User: An aspartate sits on a target helix, its charge right beside a patch of leucines and valine. How does a binder suit such a site? The target is an Lcl C-terminal domain-containing protein from Sphaerotilaceae, and the design is a 66-residue minibinder.

Target: MPWLLPLLLPWPLTSVAAAPEPQGLVAVSKDGQTVVDVESGLAWSRCVEGMRWSGGRCTGQALRVMQSQGPDLAAVRRQADGRPWRVPRAIEMRRVLQRAAGSPGGIDKLFPDTPEGWLWSASATIEAGPVNIHSYDSVMRGRTSENEERLDGLHGWVIDGHTGRARSDMSRDTPLPVRLVRPRD

Starting binder: SLEERLRRAFEEVERMDAEELREAVLRFLRARSRLKREGAPEGEIAMKMQILAKIYRLAQEAEARQ

Backbone model:
């Protein structure tokens, strides 16, 4: 019996599925050089450091640096254009990549030419030890490794630039690319 | 003097091609990181930053020409 089908089928429920998540909205800036995450108030460099936005793509070669060198890249960028660039925290990277994955064209549309593999975050790996194995709060948030070392200088958080997957066990001396972020205008 | 060393570094950097500039960025990042860990004078650390910023800008310009 088609008693209620007309009310359900033509209703904006199907069209609303494309629009109901404004908190996940990410958009390319007018000059194409940043991805703006509206809800977080952040603007992300479209290209990893060492590359530049040119001709509708990221050109050049990514710089690969140890985690401790990321802040210096940000300082160079701040000196060059006067904007408050910094290395993102791991949670910020995951958030923007999750939002980008839900956008038309996905992550690669918003962040084209991203090198394969891991990108550095600013997040230090928290000290691992028996005490951390009992932290329900850390486990419930999904951010802990029972074997992480406190201020050990050995490991840091990295994010896969194509998937948003995170690891906390990357040796800090590993040469990897960095994507900078700043507050939006 | 730090200013004389800075001037000579700028002259050397001005002669580099894109690949040399890219490698110089990495070299100066490592040097600056080491100086900061060792507690070097702020003037030395600041000089490395000025050279690094120059190298990075020239590297971007060199890649734009290719």

Advisor: That residue is the target's Asp72, and the binder meets the site with helices 2 and 3. All structures and binding outcomes here are computer predictions, not measurements. Each candidate is built on and compared with the reference, the best design so far.

User: What does Q60M do in binder helix 3?

Advisor: Predicted affinity is about the same, so the reference stays. Gln60 only grazes target Gly50, Met51 and Arg52. Methionine rests against Gly50 and Arg52, to no evident benefit.

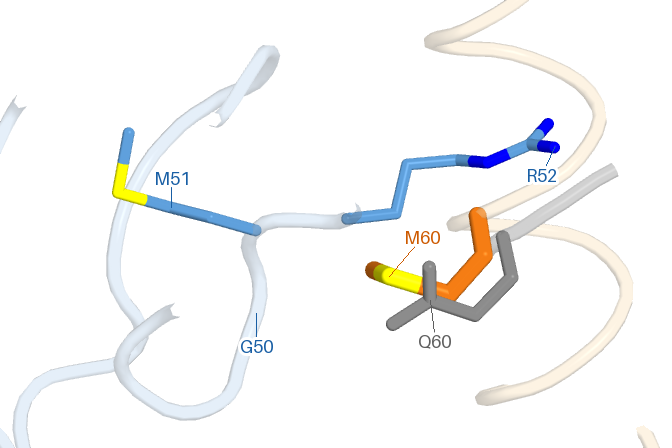
Q60M beside target Gly50, Met51 and Arg52, with the old side chain gray, the new one orange and target residues blue. Throughout, dashed lines are the polar contacts of just the one model drawn; the description keeps to bonds found in a majority of the models.

User: And E63Y, further along that helix?

Advisor: This candidate is predicted to bind more weakly. Glu63 lies against Gly60 in a target loop. The tyrosine cannot be placed reliably, so excess bulk is only a possible explanation.

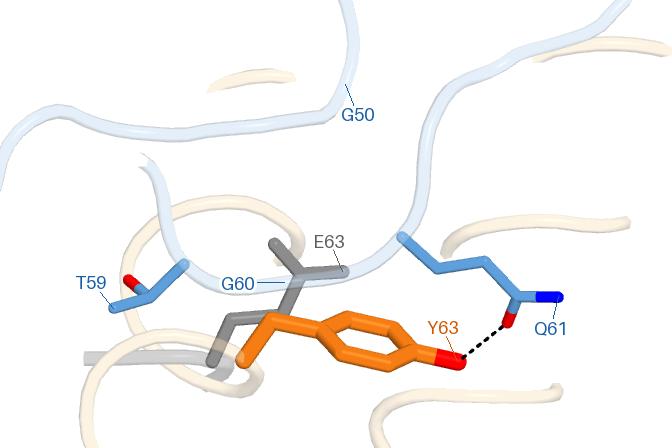
E63Y near target Gly50, Thr59, Gly60 and Gln61.

User: What about M49R, earlier in helix 3?

Advisor: The calculation disfavors it. Met49 covers Ala75 and Val76 on the target helix. Arginine's position is uncertain, but its charge probably suits that nonpolar surface poorly.

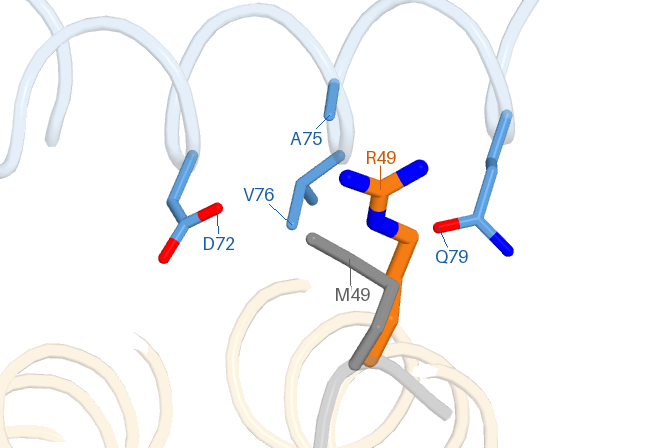
M49R with target Asp72, Ala75, Val76 and Gln79.

User: How does Y56V fare?

Advisor: Predicted affinity falls sharply. From the middle of helix 3, Tyr56 hydrogen-bonds to target Glu49 and the Gly50 backbone while lying against Leu63 and Val76. Valine has no dependable modelled position, but it lacks both the hydroxyl and the reach that these contacts likely require.

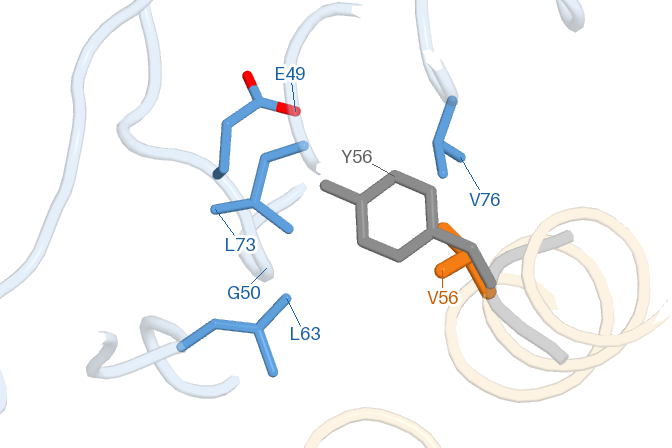
Y56V among target Glu49, Gly50, Leu63, Leu73 and Val76.

User: What happens with R30L in helix 2?

Advisor: It is predicted to be harmful. Arg30 merely brushes target Gln69, and leucine's placement is unresolved, so the contacts do not explain the loss.

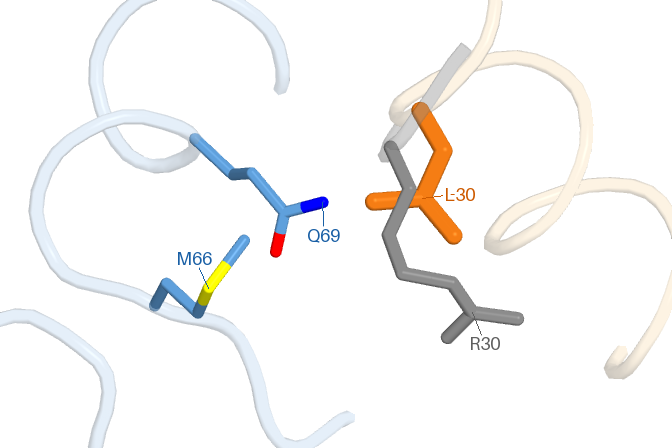
R30L near target Met66 and Gln69.

User: Suppose L26M and Q60I come together?

Advisor: Predicted binding hardly changes, and neither is kept. Leu26 in helix 2 skims target Leu63, Arg64, Val65 and Gln69, whereas methionine settles on Val65. Ile60 likewise trades glutamine's glancing contacts for packing against target Arg52.

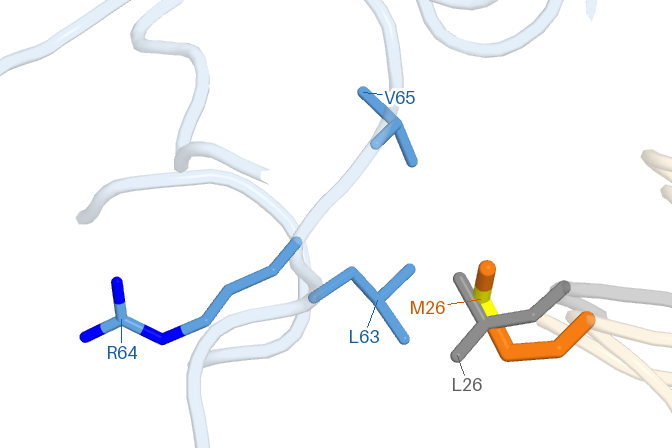
L26M beside target Leu63, Arg64 and Val65.

User: And Y56T with E63A?

Advisor: The pair is predicted to destabilize the complex greatly. It removes the tyrosine's ring and hydrogen bonds, along with the glutamate that meets target Gly60, and neither replacement can be located with confidence. The Y56V result suggests that losing tyrosine could suffice, though this candidate does not separate the mutations.

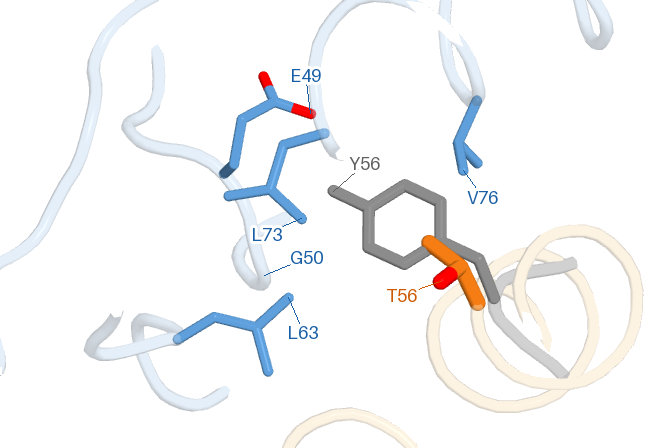
Y56T among target Glu49, Gly50, Leu63, Leu73 and Val76.

User: What does E63D do?

Advisor: It is predicted to be harmless, without improving on the reference. The shorter acid still touches target Gly60, while binder Ala64 loses contact with target Arg52.

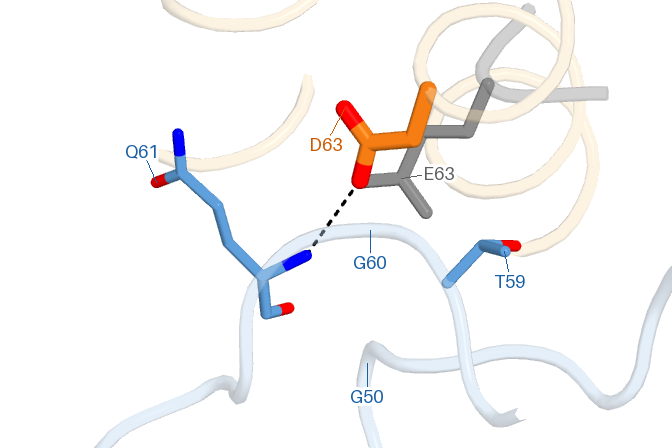
E63D near target Gly50, Thr59, Gly60 and Gln61.

User: How about V25F with E63A?

Advisor: This candidate is predicted to bind far more tightly and becomes the reference. Val25 in helix 2 reaches only target Leu63, but phenylalanine spans Leu63, Leu73 and Val76, plausibly burying more of that nonpolar patch. Where Glu63 meets target Gly60, Ala63 sits against target Arg52 and hydrogen-bonds through its backbone to Ser54.

The binder also shifts. Its Ala53 gains contact with target Gln79 and Ala80. Its Tyr56 now hydrogen-bonds to target Arg77, giving up the bonds to Glu49 and Gly50 and the contact with Leu63. Neither mutation can be credited alone.

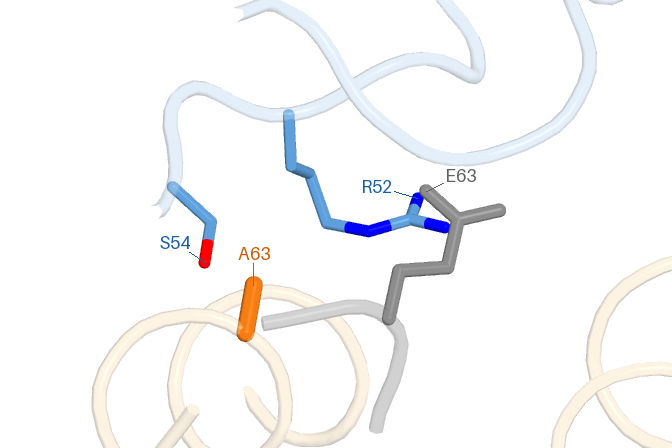
E63A with target Arg52 and Ser54, the old binder laid onto the new pose.

User: What follows from L29E in helix 2?

Advisor: The calculation strongly disfavors it. Leu29 nestles against target Gln69, Asp72 and Leu73. Glutamate puts a negative charge near that aspartate, so repulsion is a likely cause. The binder moves, and its Ser33 loses a hydrogen bond to target Asp72.

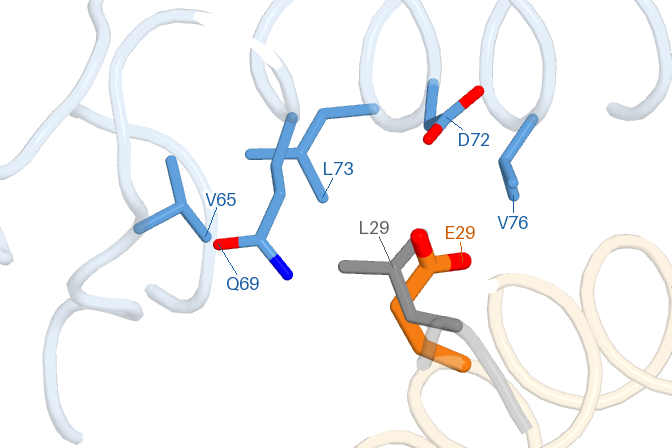
L29E among target Val65, Gln69, Asp72, Leu73 and Val76.

User: And R32Y, one turn along?

Advisor: Predicted affinity rises, making this the reference. Arg32 forms a salt bridge with target Asp72, whereas tyrosine lies against that residue, and binder Arg22 gains a hydrogen bond to the target's Gln61 backbone. Since binder Lys36 also pairs with the aspartate, a ring may offer more here than a second positive charge.

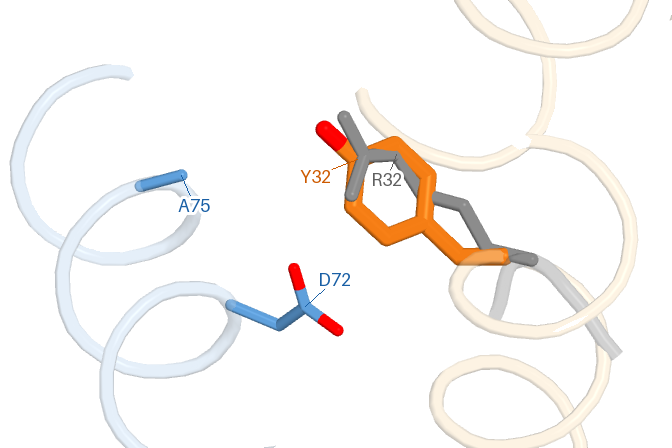
R32Y beside target Asp72 and Ala75.

User: How does M49Y fare?

Advisor: It is predicted to bind far more weakly. Tyrosine keeps methionine's contacts with target Ala75, Val76 and Gln79, adding hydrogen bonds to Gln79 and the Ala75 backbone, and binder Tyr56 regains its bond to target Glu49. However, binder Arg22 loses its bonds to the target backbone at Gln61 and Ala62, and binder Leu29 leaves target Leu73. Accommodating the rigid ring may unsettle helix 2.

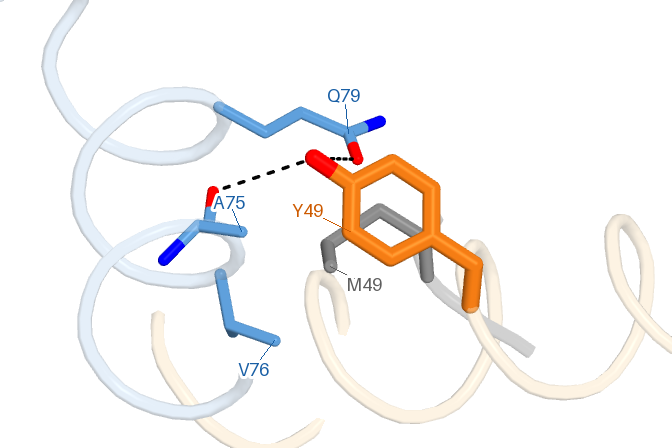
M49Y with target Ala75, Val76 and Gln79.

User: What about K36R in helix 2?

Advisor: The calculation is essentially indifferent, so lysine stays. Both side chains form a salt bridge with target Asp72, suggesting that either positive group serves.

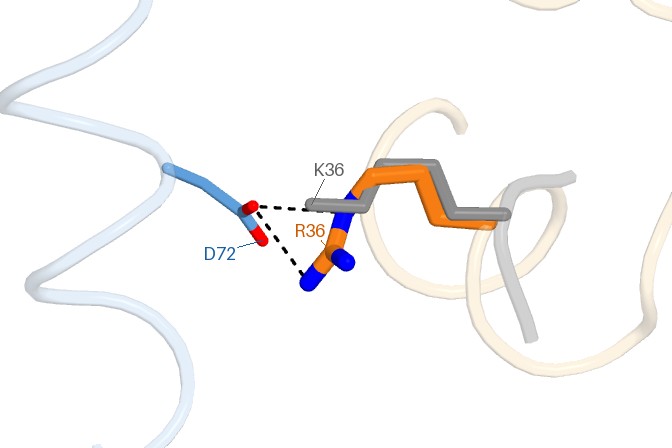
K36R beside target Asp72.

User: And L26Q?

Advisor: Predicted affinity holds steady, and the reference stands. Glutamine leans on target Leu63 as leucine does in this reference, though binder Leu29 loses contact with target Asp72.

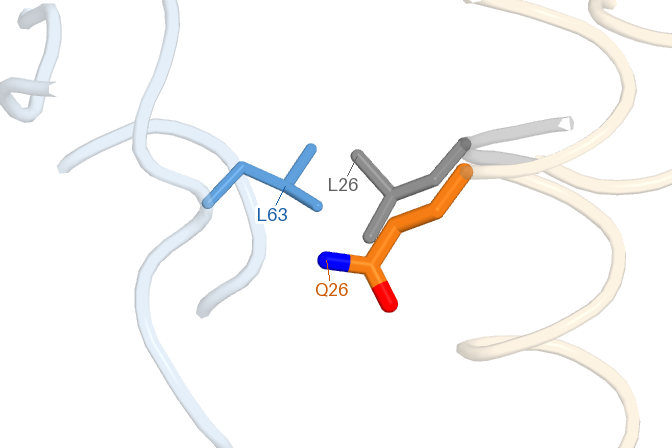
L26Q beside target Leu63.

User: What does A59I do in helix 3?

Advisor: It is predicted to stabilize the complex and is carried forward. Ala59 touches target Arg52 and bonds to it through the backbone, while isoleucine rests on target Gly50. Binder Tyr56 gains packing and a hydrogen bond with target Glu49, and binder Ala63 meets target Met51. A closer fit to this loop may outweigh the losses: binder Arg22 no longer bonds to the target backbone at Gln61 and Ala62, and binder Leu26 leaves target Leu63.

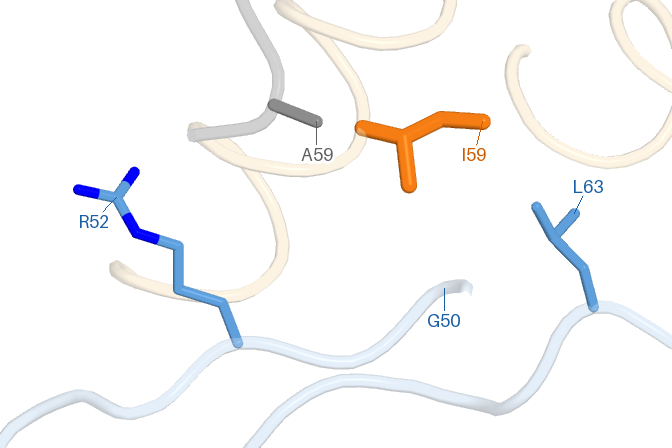
A59I near target Gly50, Arg52 and Leu63.

User: How does Q60M behave on this reference?

Advisor: It is again neutral in the calculation and is not kept. Methionine adds target Gly50 to glutamine's contact with Arg52, and binder Gln66 bonds to the target's Gly60 backbone. Meanwhile, binder Tyr56 and Ala63 lose their packing against target Glu49 and Met51, respectively.

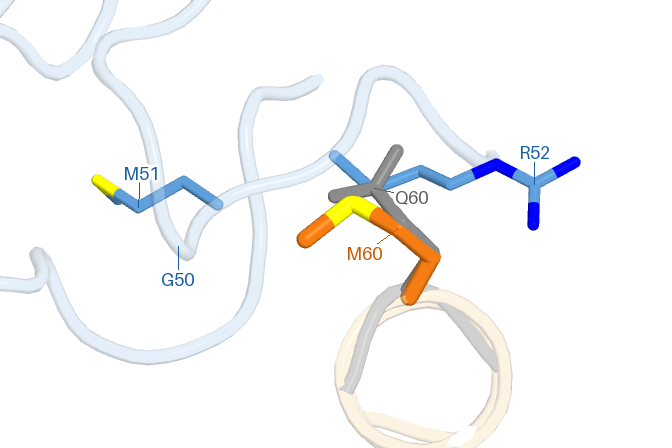
Q60M beside target Gly50, Met51 and Arg52.

User: And A64Q, near the end of helix 3?

Advisor: Predicted binding is about level, so alanine remains. Both residues hydrogen-bond to target Ser54 through the backbone, and glutamine's added packing there brings no clear gain.

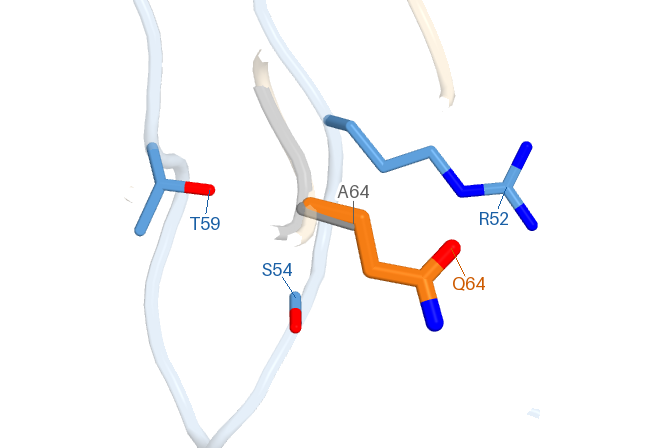
A64Q near target Arg52, Ser54 and Thr59.

User: What about S33R in helix 2?

Advisor: It is predicted to be neither helpful nor harmful, and is not adopted. Serine's hydrogen bond to target Asp72 gives way to one from arginine to the target's Ser68 backbone, apparently an even trade.

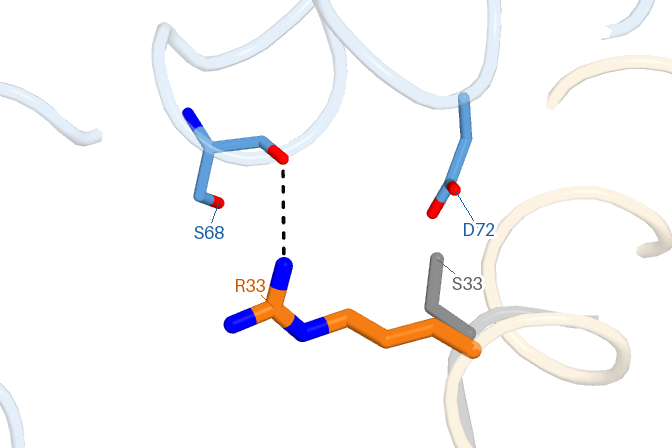
S33R with target Ser68 and Asp72.

User: Which candidate ranks best overall?

Advisor: The one carrying V25F, R32Y, A59I and E63A, which is predicted to bind far more tightly than the start, with a confidently modelled interface.

Its sequence: SLEERLRRAFEEVERMDAEELREAFLRFLRAYSRLKREGAPEGEIAMKMQILAKIYRLIQEAAARQ

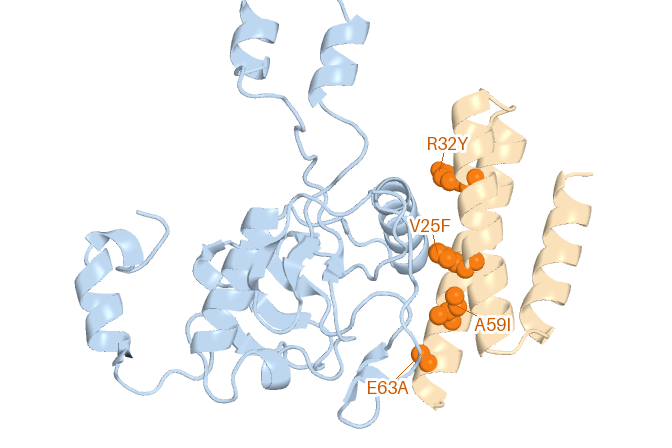
The whole final complex, with the target pale blue, the binder pale orange and side chains that differ from the start as orange spheres.

User: So what does this target want from a binder?

Advisor: The predictions favor nonpolar cover for target Leu63 and the neighboring helix, supplied by binder Phe25, Leu29, Met49 and Leu52. They favor tyrosine at binder position 56, where it both packs and hydrogen-bonds to target Glu49 and Arg77. Around target Asp72, the preferred binder has a ring at 32 and a positive charge at 36. Toward the end of helix 3, it has isoleucine at 59 and alanine at 63, though Ala63 and Phe25 are supported only as a pair.

Binder positions 26, 33, 60 and 64 tolerate the substitutions tried. The calculation disfavors an acid at 29, small side chains at 56, arginine or tyrosine at 49, leucine at 30 and tyrosine at 63. Extra local contacts do not guarantee higher predicted affinity, so each mutation is best judged across the whole interface.